The target was a uracil-DNA glycosylase-like domain-containing protein from the Bacteroidota/Chlorobiota group.

Target sequence: MNTTFAEHVIDFNKNLSYTGNLPEGFEVLNPYLDNPETLTVMQEFYHKYYDDSIRRKFMIGINPSRHGAGVTGVPFTDTKRLKSVCGIKMKSAYTHEVSSVFMYDMIEEYGGADLFYKDIYINSPFPLAIVRKTKNGWLNANYYDDRELFNFVKDFMIETLKKHISLNLDTSEVFVLGKKNADFLSKLNKEAKLFDTMTVLEHPRYIQQYKSKDKQLYIDKYILALKK

Starting minibinder sequence: DDEDEFDLLLEDSAQKFLAVLVQMIQGGASNKEIRAKAAAAMKSAIEKFSSFNDDDDDDDDDEAEANRRFIVKVFSEAFKEFIEDFQ

A model of the two together, with the target as the first chain:
Amino acid sequence: MNTTFAEHVIDFNKNLSYTGNLPEGFEVLNPYLDNPETLTVMQEFYHKYYDDSIRRKFMIGINPSRHGAGVTGVPFTDTKRLKSVCGIKMKSAYTHEVSSVFMYDMIEEYGGADLFYKDIYINSPFPLAIVRKTKNGWLNANYYDDRELFNFVKDFMIETLKKHISLNLDTSEVFVLGKKNADFLSKLNKEAKLFDTMTVLEHPRYIQQYKSKDKQLYIDKYILALKK
Amino acid sequence: DDEDEFDLLLEDSAQKFLAVLVQMIQGGASNKEIRAKAAAAMKSAIEKFSSFNDDDDDDDDDEAEANRRFIVKVFSEAFKEFIEDFQ
Repeated sequence: MNTTFAEHVIDFNKNLSYTGNLPEGFEVLNPYLDNPETLTVMQEFYHKYYDDSIRRKFMIGINPSRHGAGVTGVPFTDTKRLKSVCGIKMKSAYTHEVSSVFMYDMIEEYGGADLFYKDIYINSPFPLAIVRKTKNGWLNANYYDDRELFNFVKDFMIETLKKHISLNLDTSEVFVLGKKNADFLSKLNKEAKLFDTMTVLEHPRYIQQYKSKDKQLYIDKYILALKK
Repeated sequence: DDEDEFDLLLEDSAQKFLAVLVQMIQGGASNKEIRAKAAAAMKSAIEKFSSFNDDDDDDDDDEAEANRRFIVKVFSEAFKEFIEDFQ
């Protein structure tokens, strides 16, 4: 009896940790260790949408937001979308994330969550939230926000991407969210030869912040890229 | 990069705002009290963050207006969806 796609992802997430070095002022948050309900809702999500052995396209984000996947354990999914679209309740937190709004509007135009998740697997080269200490407190950080940070996490990210790819993903073309993310993923791919081509899409946060009046144009661009 | 920090700070502030609203509902707050708190929180965020990227005294009024619009958008969307869940 073969392990399902869902079981592989769940096992990956249960064993996920970063134990390497970080520059001063950076920390990694692991929601799967910090909140037992995160493990529960993550398992419900993957069993609902990924309980099969289907080969999928790979969509690559940057790293989780501490307010979205950093709470729910589900990429680009705040508690609002987890409940209203996926039908999965999370009692210990209530979150709203701007990227989740765009992503689930796009998923609806794609044909709904059932169809979208049968075709696409979403994850990140660094699938845990990173926070940076500032004068205003600890705020979200991207893996590429600091050169020393990137150098410390680079090998972990290459190994993580290899683990994702082993989930039965189509690596002939991957879909990368964000231009700067694509630039850094190109560096990783040059070193490790993980996938053949990248199609770069504007990141949901960028669209919501700077292009909100043209939101439908970007949804259409996503659909055209993903449904070819 | 102050614009990236602005976005992240607003998102963090909106999450704290939502946590307060949840606590108020659990404490039995009325719909009027919830709406008044939301209006006060949005006003406070505008006052605190509209000039976040103030690099000098002659910043463009268009930038402050854009910041205000984004603050209103973030807080209004969060509140609208919160109300839908708790009605």

All structures and binding changes described here were computed, not observed in experiments.

The first step combined D7F and D12N, giving a far poorer predicted binder than the parent sequence, the best design to that point. The binder's loop residue D7 had hydrogen-bonded to the target's Q209 and, through its backbone, to R205, while D12 in helix 1 had rested against target L139. The variant could not be placed reliably on the target, and neither swap could be blamed individually.

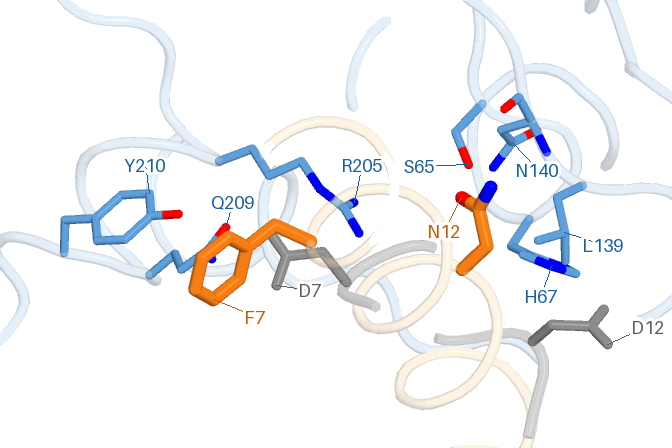
D7F and D12N laid onto the earlier pose near target L139, R205 and Q209, with old side chains gray, new ones orange and target residues blue. Only one of the repeated predictions is pictured each time, with dashes for its possible hydrogen bonds; the description keeps to bonds found in a majority of the models.

E81Q, in helix 3, was predicted to impair binding severely. The glutamate had formed a salt bridge with the target's R81, a hydrogen bond with H96 and backbone hydrogen bonds with K80 and Y94. No dependable complex emerged for glutamine, which keeps the shape but drops the charge, suggesting that this basic patch favored an anion.

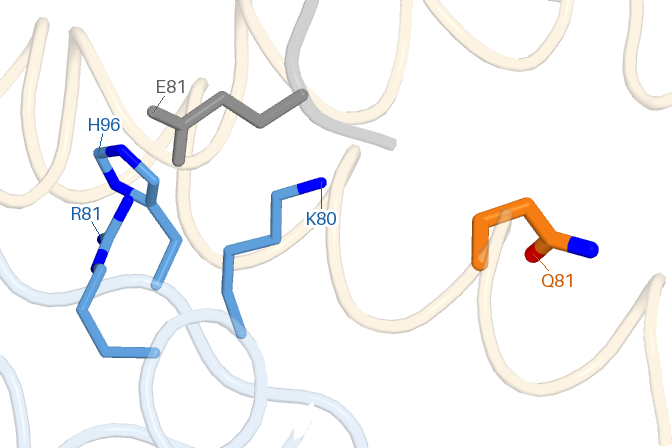
E81Q laid onto the earlier pose beside target K80, R81 and H96.

Together, the helix 1 swaps E11M and Q15N were expected to hurt badly. Binder E11 had paired with the target's R205, and Q15 had reached the backbone of target H96, with both lying against H67. The variant's position on the target was uncertain, and the two effects could not be separated.

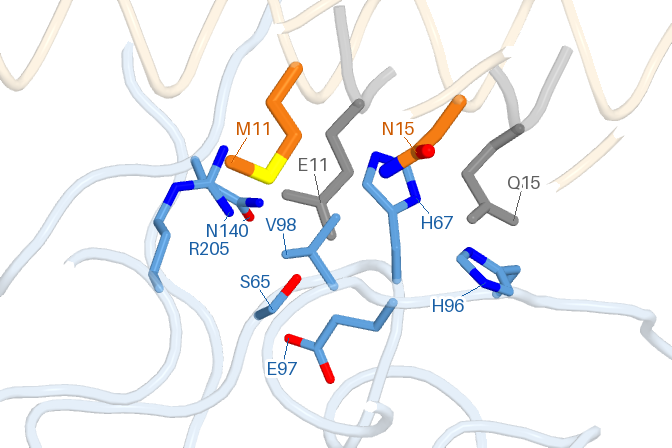
E11M and Q15N laid onto the earlier pose near target H67, H96 and R205.

A78Q in helix 3 was predicted to be deleterious. Alanine had simply nestled against the target's H96, whereas glutamine also hydrogen-bonded to its side chain and backbone. Elsewhere, binder D7 traded target Q209 for Y210, and binder Q15 left target T95. The larger residue may have shifted the interface at a cost its new bonds did not repay.

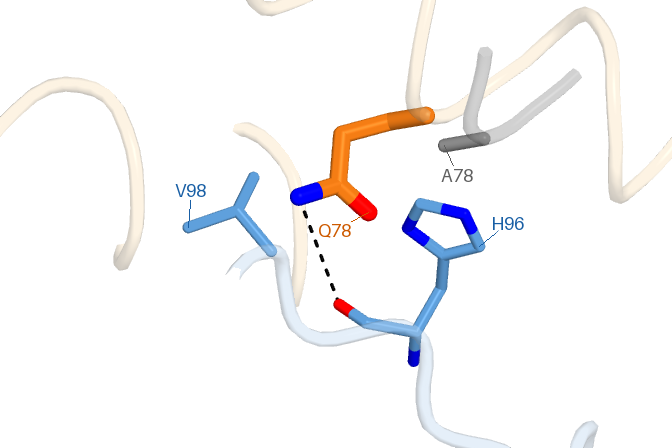
A78Q with target H96 and V98.

L8D, in the N-terminal loop, was predicted to improve binding, and the variant became the parent sequence. Leucine had lain against the target's L139 and N140. Aspartate kept those contacts while adding a salt bridge to R66 and hydrogen bonds to the side chain and backbone of N140. Binder D12 also gained a salt bridge to target R66. A carboxylate apparently used this partly polar site better than a hydrocarbon could.

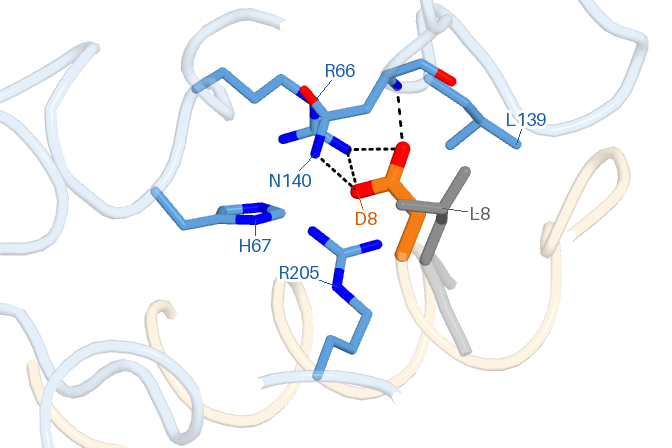
L8D among target R66, H67, L139 and N140.

The next step, F86E at the end of helix 3, produced a much poorer predicted binder. Phenylalanine had leaned on the target's Y94, and with glutamate there was no trustworthy pose. A charged group was probably a poor substitute for an aromatic surface beside the tyrosine.

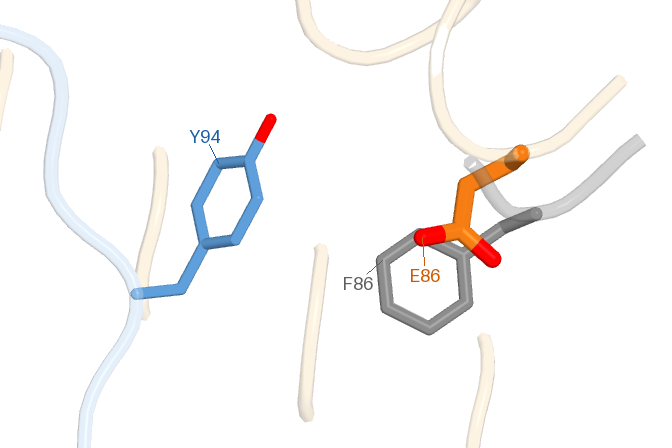
F86E beside target Y94.

D8G was expected to hurt considerably. Glycine gave up the salt bridge to the target's R66 and the hydrogen bonds to N140, and only grazed L139. Alongside the leucine result, this suggested that the aspartate contributed through its own interactions, beyond merely being small, although glycine may also have loosened the loop.

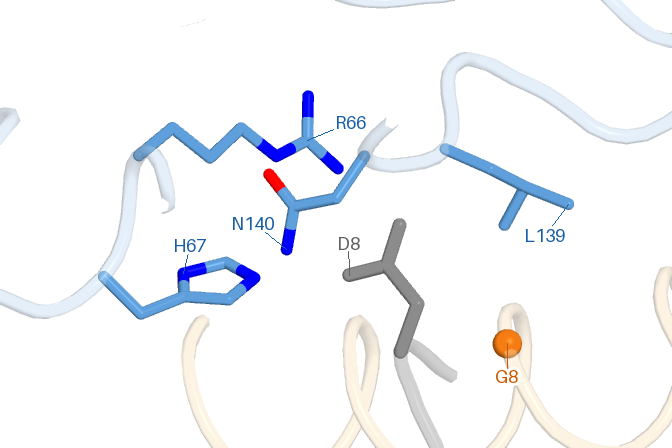
D8G near target R66, L139 and N140.

For E11L, the predicted effect was strongly deleterious, and no convincing complex was found. In this parent sequence, the glutamate lay against the target's H67 and close to the like charge of E97. Those contacts did not explain the penalty, though its salt bridge to target R205 in the starting design hinted at a role for the charge.

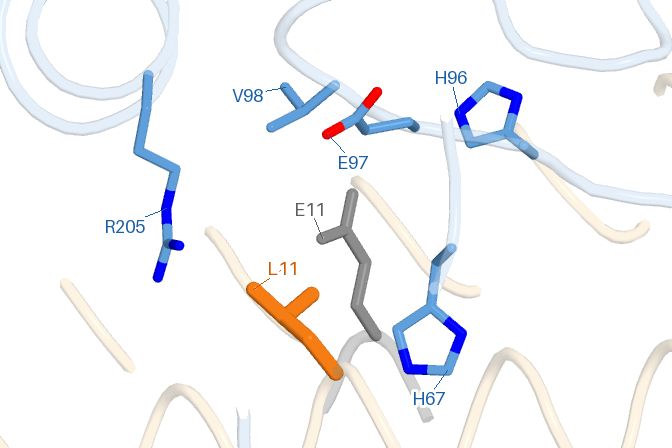
E11L near target H67, E97 and R205.

E81Y was predicted to impair binding greatly. Tyrosine lay against the target's K80 and H96 and made a backbone hydrogen bond to Y94, but lost the glutamate's salt bridge to R81 and hydrogen bond to H96. As with glutamine, the missing negative charge was the likely cause.

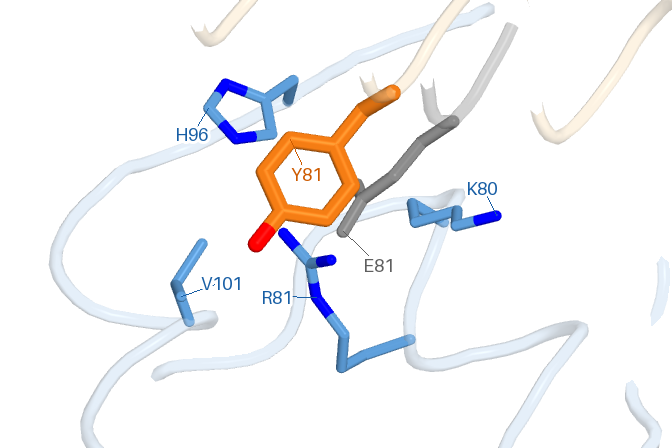
E81Y among target K80, R81 and H96.

Combining D12Y with E81H gave a far poorer predicted binder whose placement was unresolved. The swaps removed the acids that had paired with the target's R66 and R81, respectively. The result matched the other replacements of binder E81, but said little about position 12 alone.

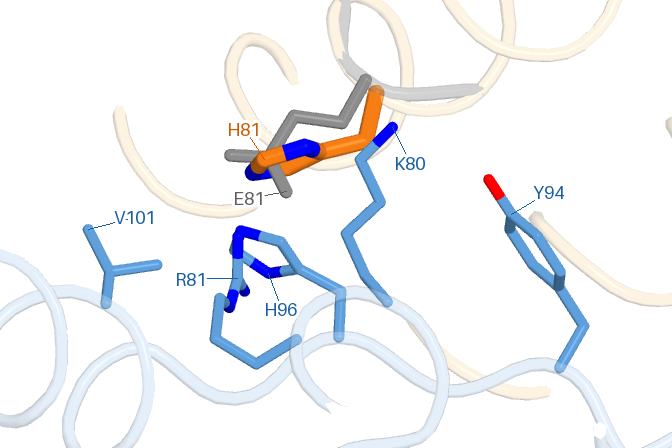
E81H laid onto the earlier pose near target K80, R81 and H96.

V74L in helix 3 was predicted to be neutral, so the parent sequence stayed. Valine and leucine both only brushed the target's H96 and V98, which probably left little to gain or lose from a slightly longer hydrocarbon.

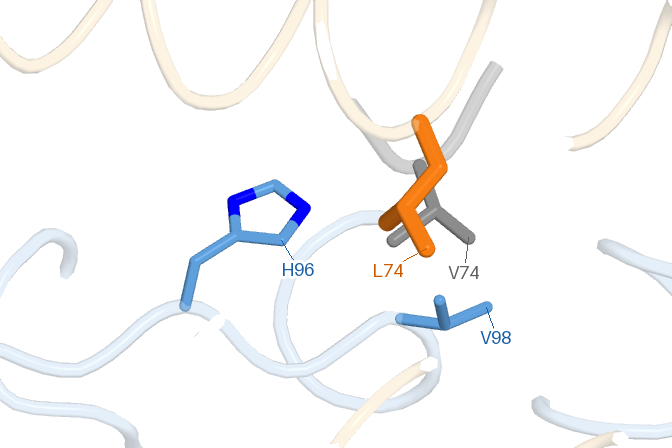
V74L near target H96 and V98.

L9R in helix 1 was expected to help, and it was carried forward with L8D. Leucine had touched the target's N136 and L139, whereas arginine touched only L139 and formed no salt bridge. Nearby, binder F6 settled against target N140 and R205 and binder D8 against target H67, while binder E5 and D7 lost hydrogen bonds. The benefit may have come from this rearranged loop, since the arginine's own contacts did not account for it.

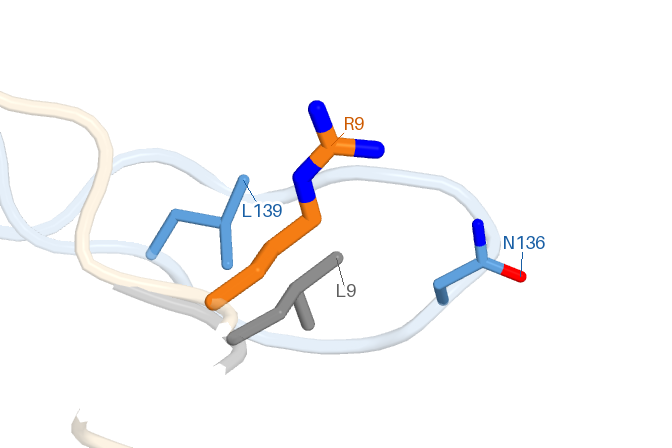
L9R beside target N136 and L139.

In helix 3, E77Q was predicted to impair binding. Glutamate had hydrogen-bonded to the target's H96. Glutamine stayed against that ring and also touched V101, but lacked the hydrogen bond, perhaps because an amide is a weaker acceptor than a carboxylate.

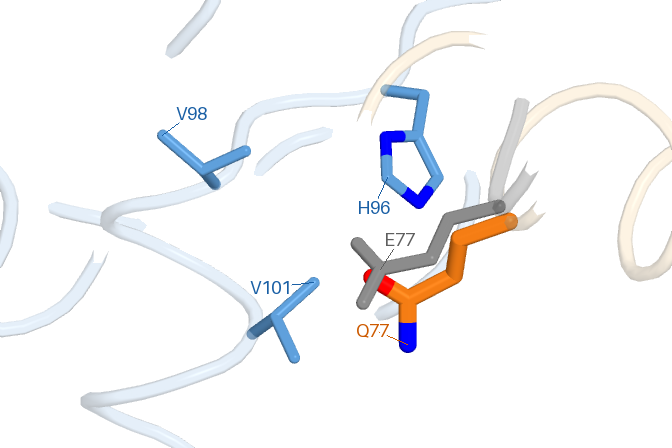
E77Q with target H96, V98 and V101.

The pair D12G and Q15N yielded a better predicted binder, which became the parent sequence. Glycine surrendered the salt bridge to the target's R66 and barely reached R66 or H67. Asparagine lost glutamine's bond to the target's Y94 backbone, kept its contacts with T95 and the H96 backbone, and gained a hydrogen bond to H67. Binder E11 now touched target V98 and bonded to its backbone. Shorter side chains may have let helix 1 seat better, but neither swap could take sole credit. Q15N had fared very differently alongside E11M, so its context evidently mattered.

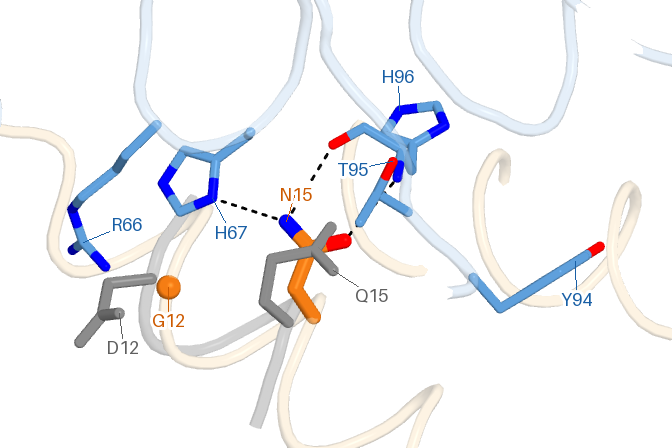
D12G and Q15N near target R66, H67, T95 and H96.

D4Q with D85K was predicted to be highly deleterious. In the loop, binder D4 had paired with the target's K180, whereas glutamine only skimmed N142 and R205. In helix 3, binder D85 had formed salt bridges with target K80 and K83 and a hydrogen bond with Y94, while lysine held no lasting contact. Lost charge pairing and repulsion between lysines were plausible causes, though each swap's share was unknown.

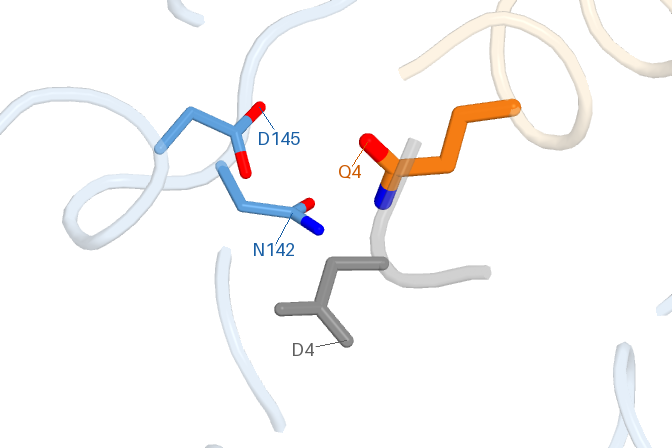
D4Q near target N142 and D145, with the old binder laid onto the new pose.

E11M paired with F70Y was expected to hurt substantially. Methionine still lay against the target's H67 and V98, but lost the glutamate's salt bridge to R205 and hydrogen bond to the V98 backbone. In helix 3, phenylalanine had contacted target V98, Q208 and Q209, while tyrosine kept only Q209. Either swap could have contributed, although every variant with a nonpolar residue at binder position 11 had fared poorly.

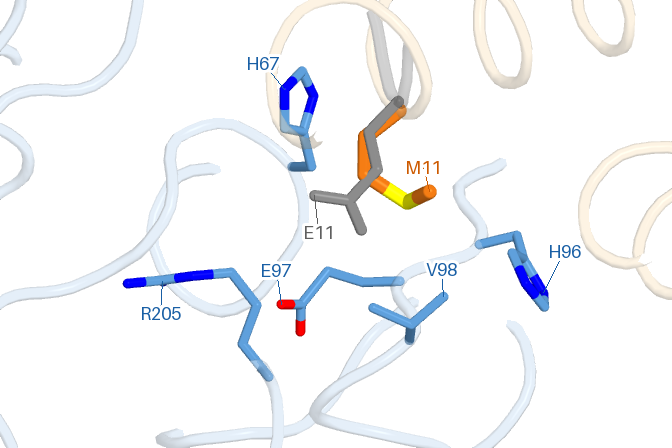
E11M near target H67, V98 and R205.

The best design overall carried L8D, L9R, D12G and Q15N. It was a far better predicted binder than the starting design, and its interface was modelled with confidence.

Final sequence: DDEDEFDDRLEGSANKFLAVLVQMIQGGASNKEIRAKAAAAMKSAIEKFSSFNDDDDDDDDDEAEANRRFIVKVFSEAFKEFIEDFQ

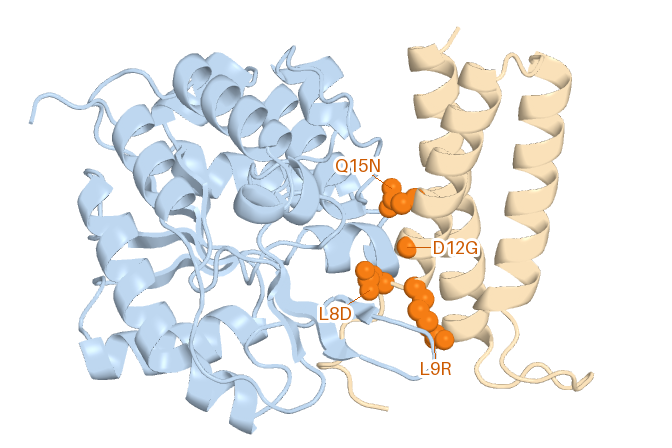
The final complex, with the target pale blue, the binder pale orange and side chains that differ from the start as orange spheres.

The predictions favored a binder that met this target's basic residues with well-placed acids. Single swaps supported aspartate at binder position 8, against target R66 and N140; glutamate at 81, against target R81 and H96; and glutamate at 11, beside target H67 and R205. Glutamate was also preferred to glutamine at binder position 77. Aspartates at 4 and 85, facing target lysines, appeared worth keeping, though they were tested only together.

Elsewhere, the predictions favored phenylalanine at binder position 86 against target Y94, a small alanine at 78 against target H96, arginine over leucine at 9, and the combination of glycine at 12 with asparagine at 15. Binder position 74 accepted valine or leucine. The changes to avoid were neutralizing the acids at binder positions 8, 11 and 81, enlarging 78 to glutamine, and replacing the aromatic ring at 86 with an acid.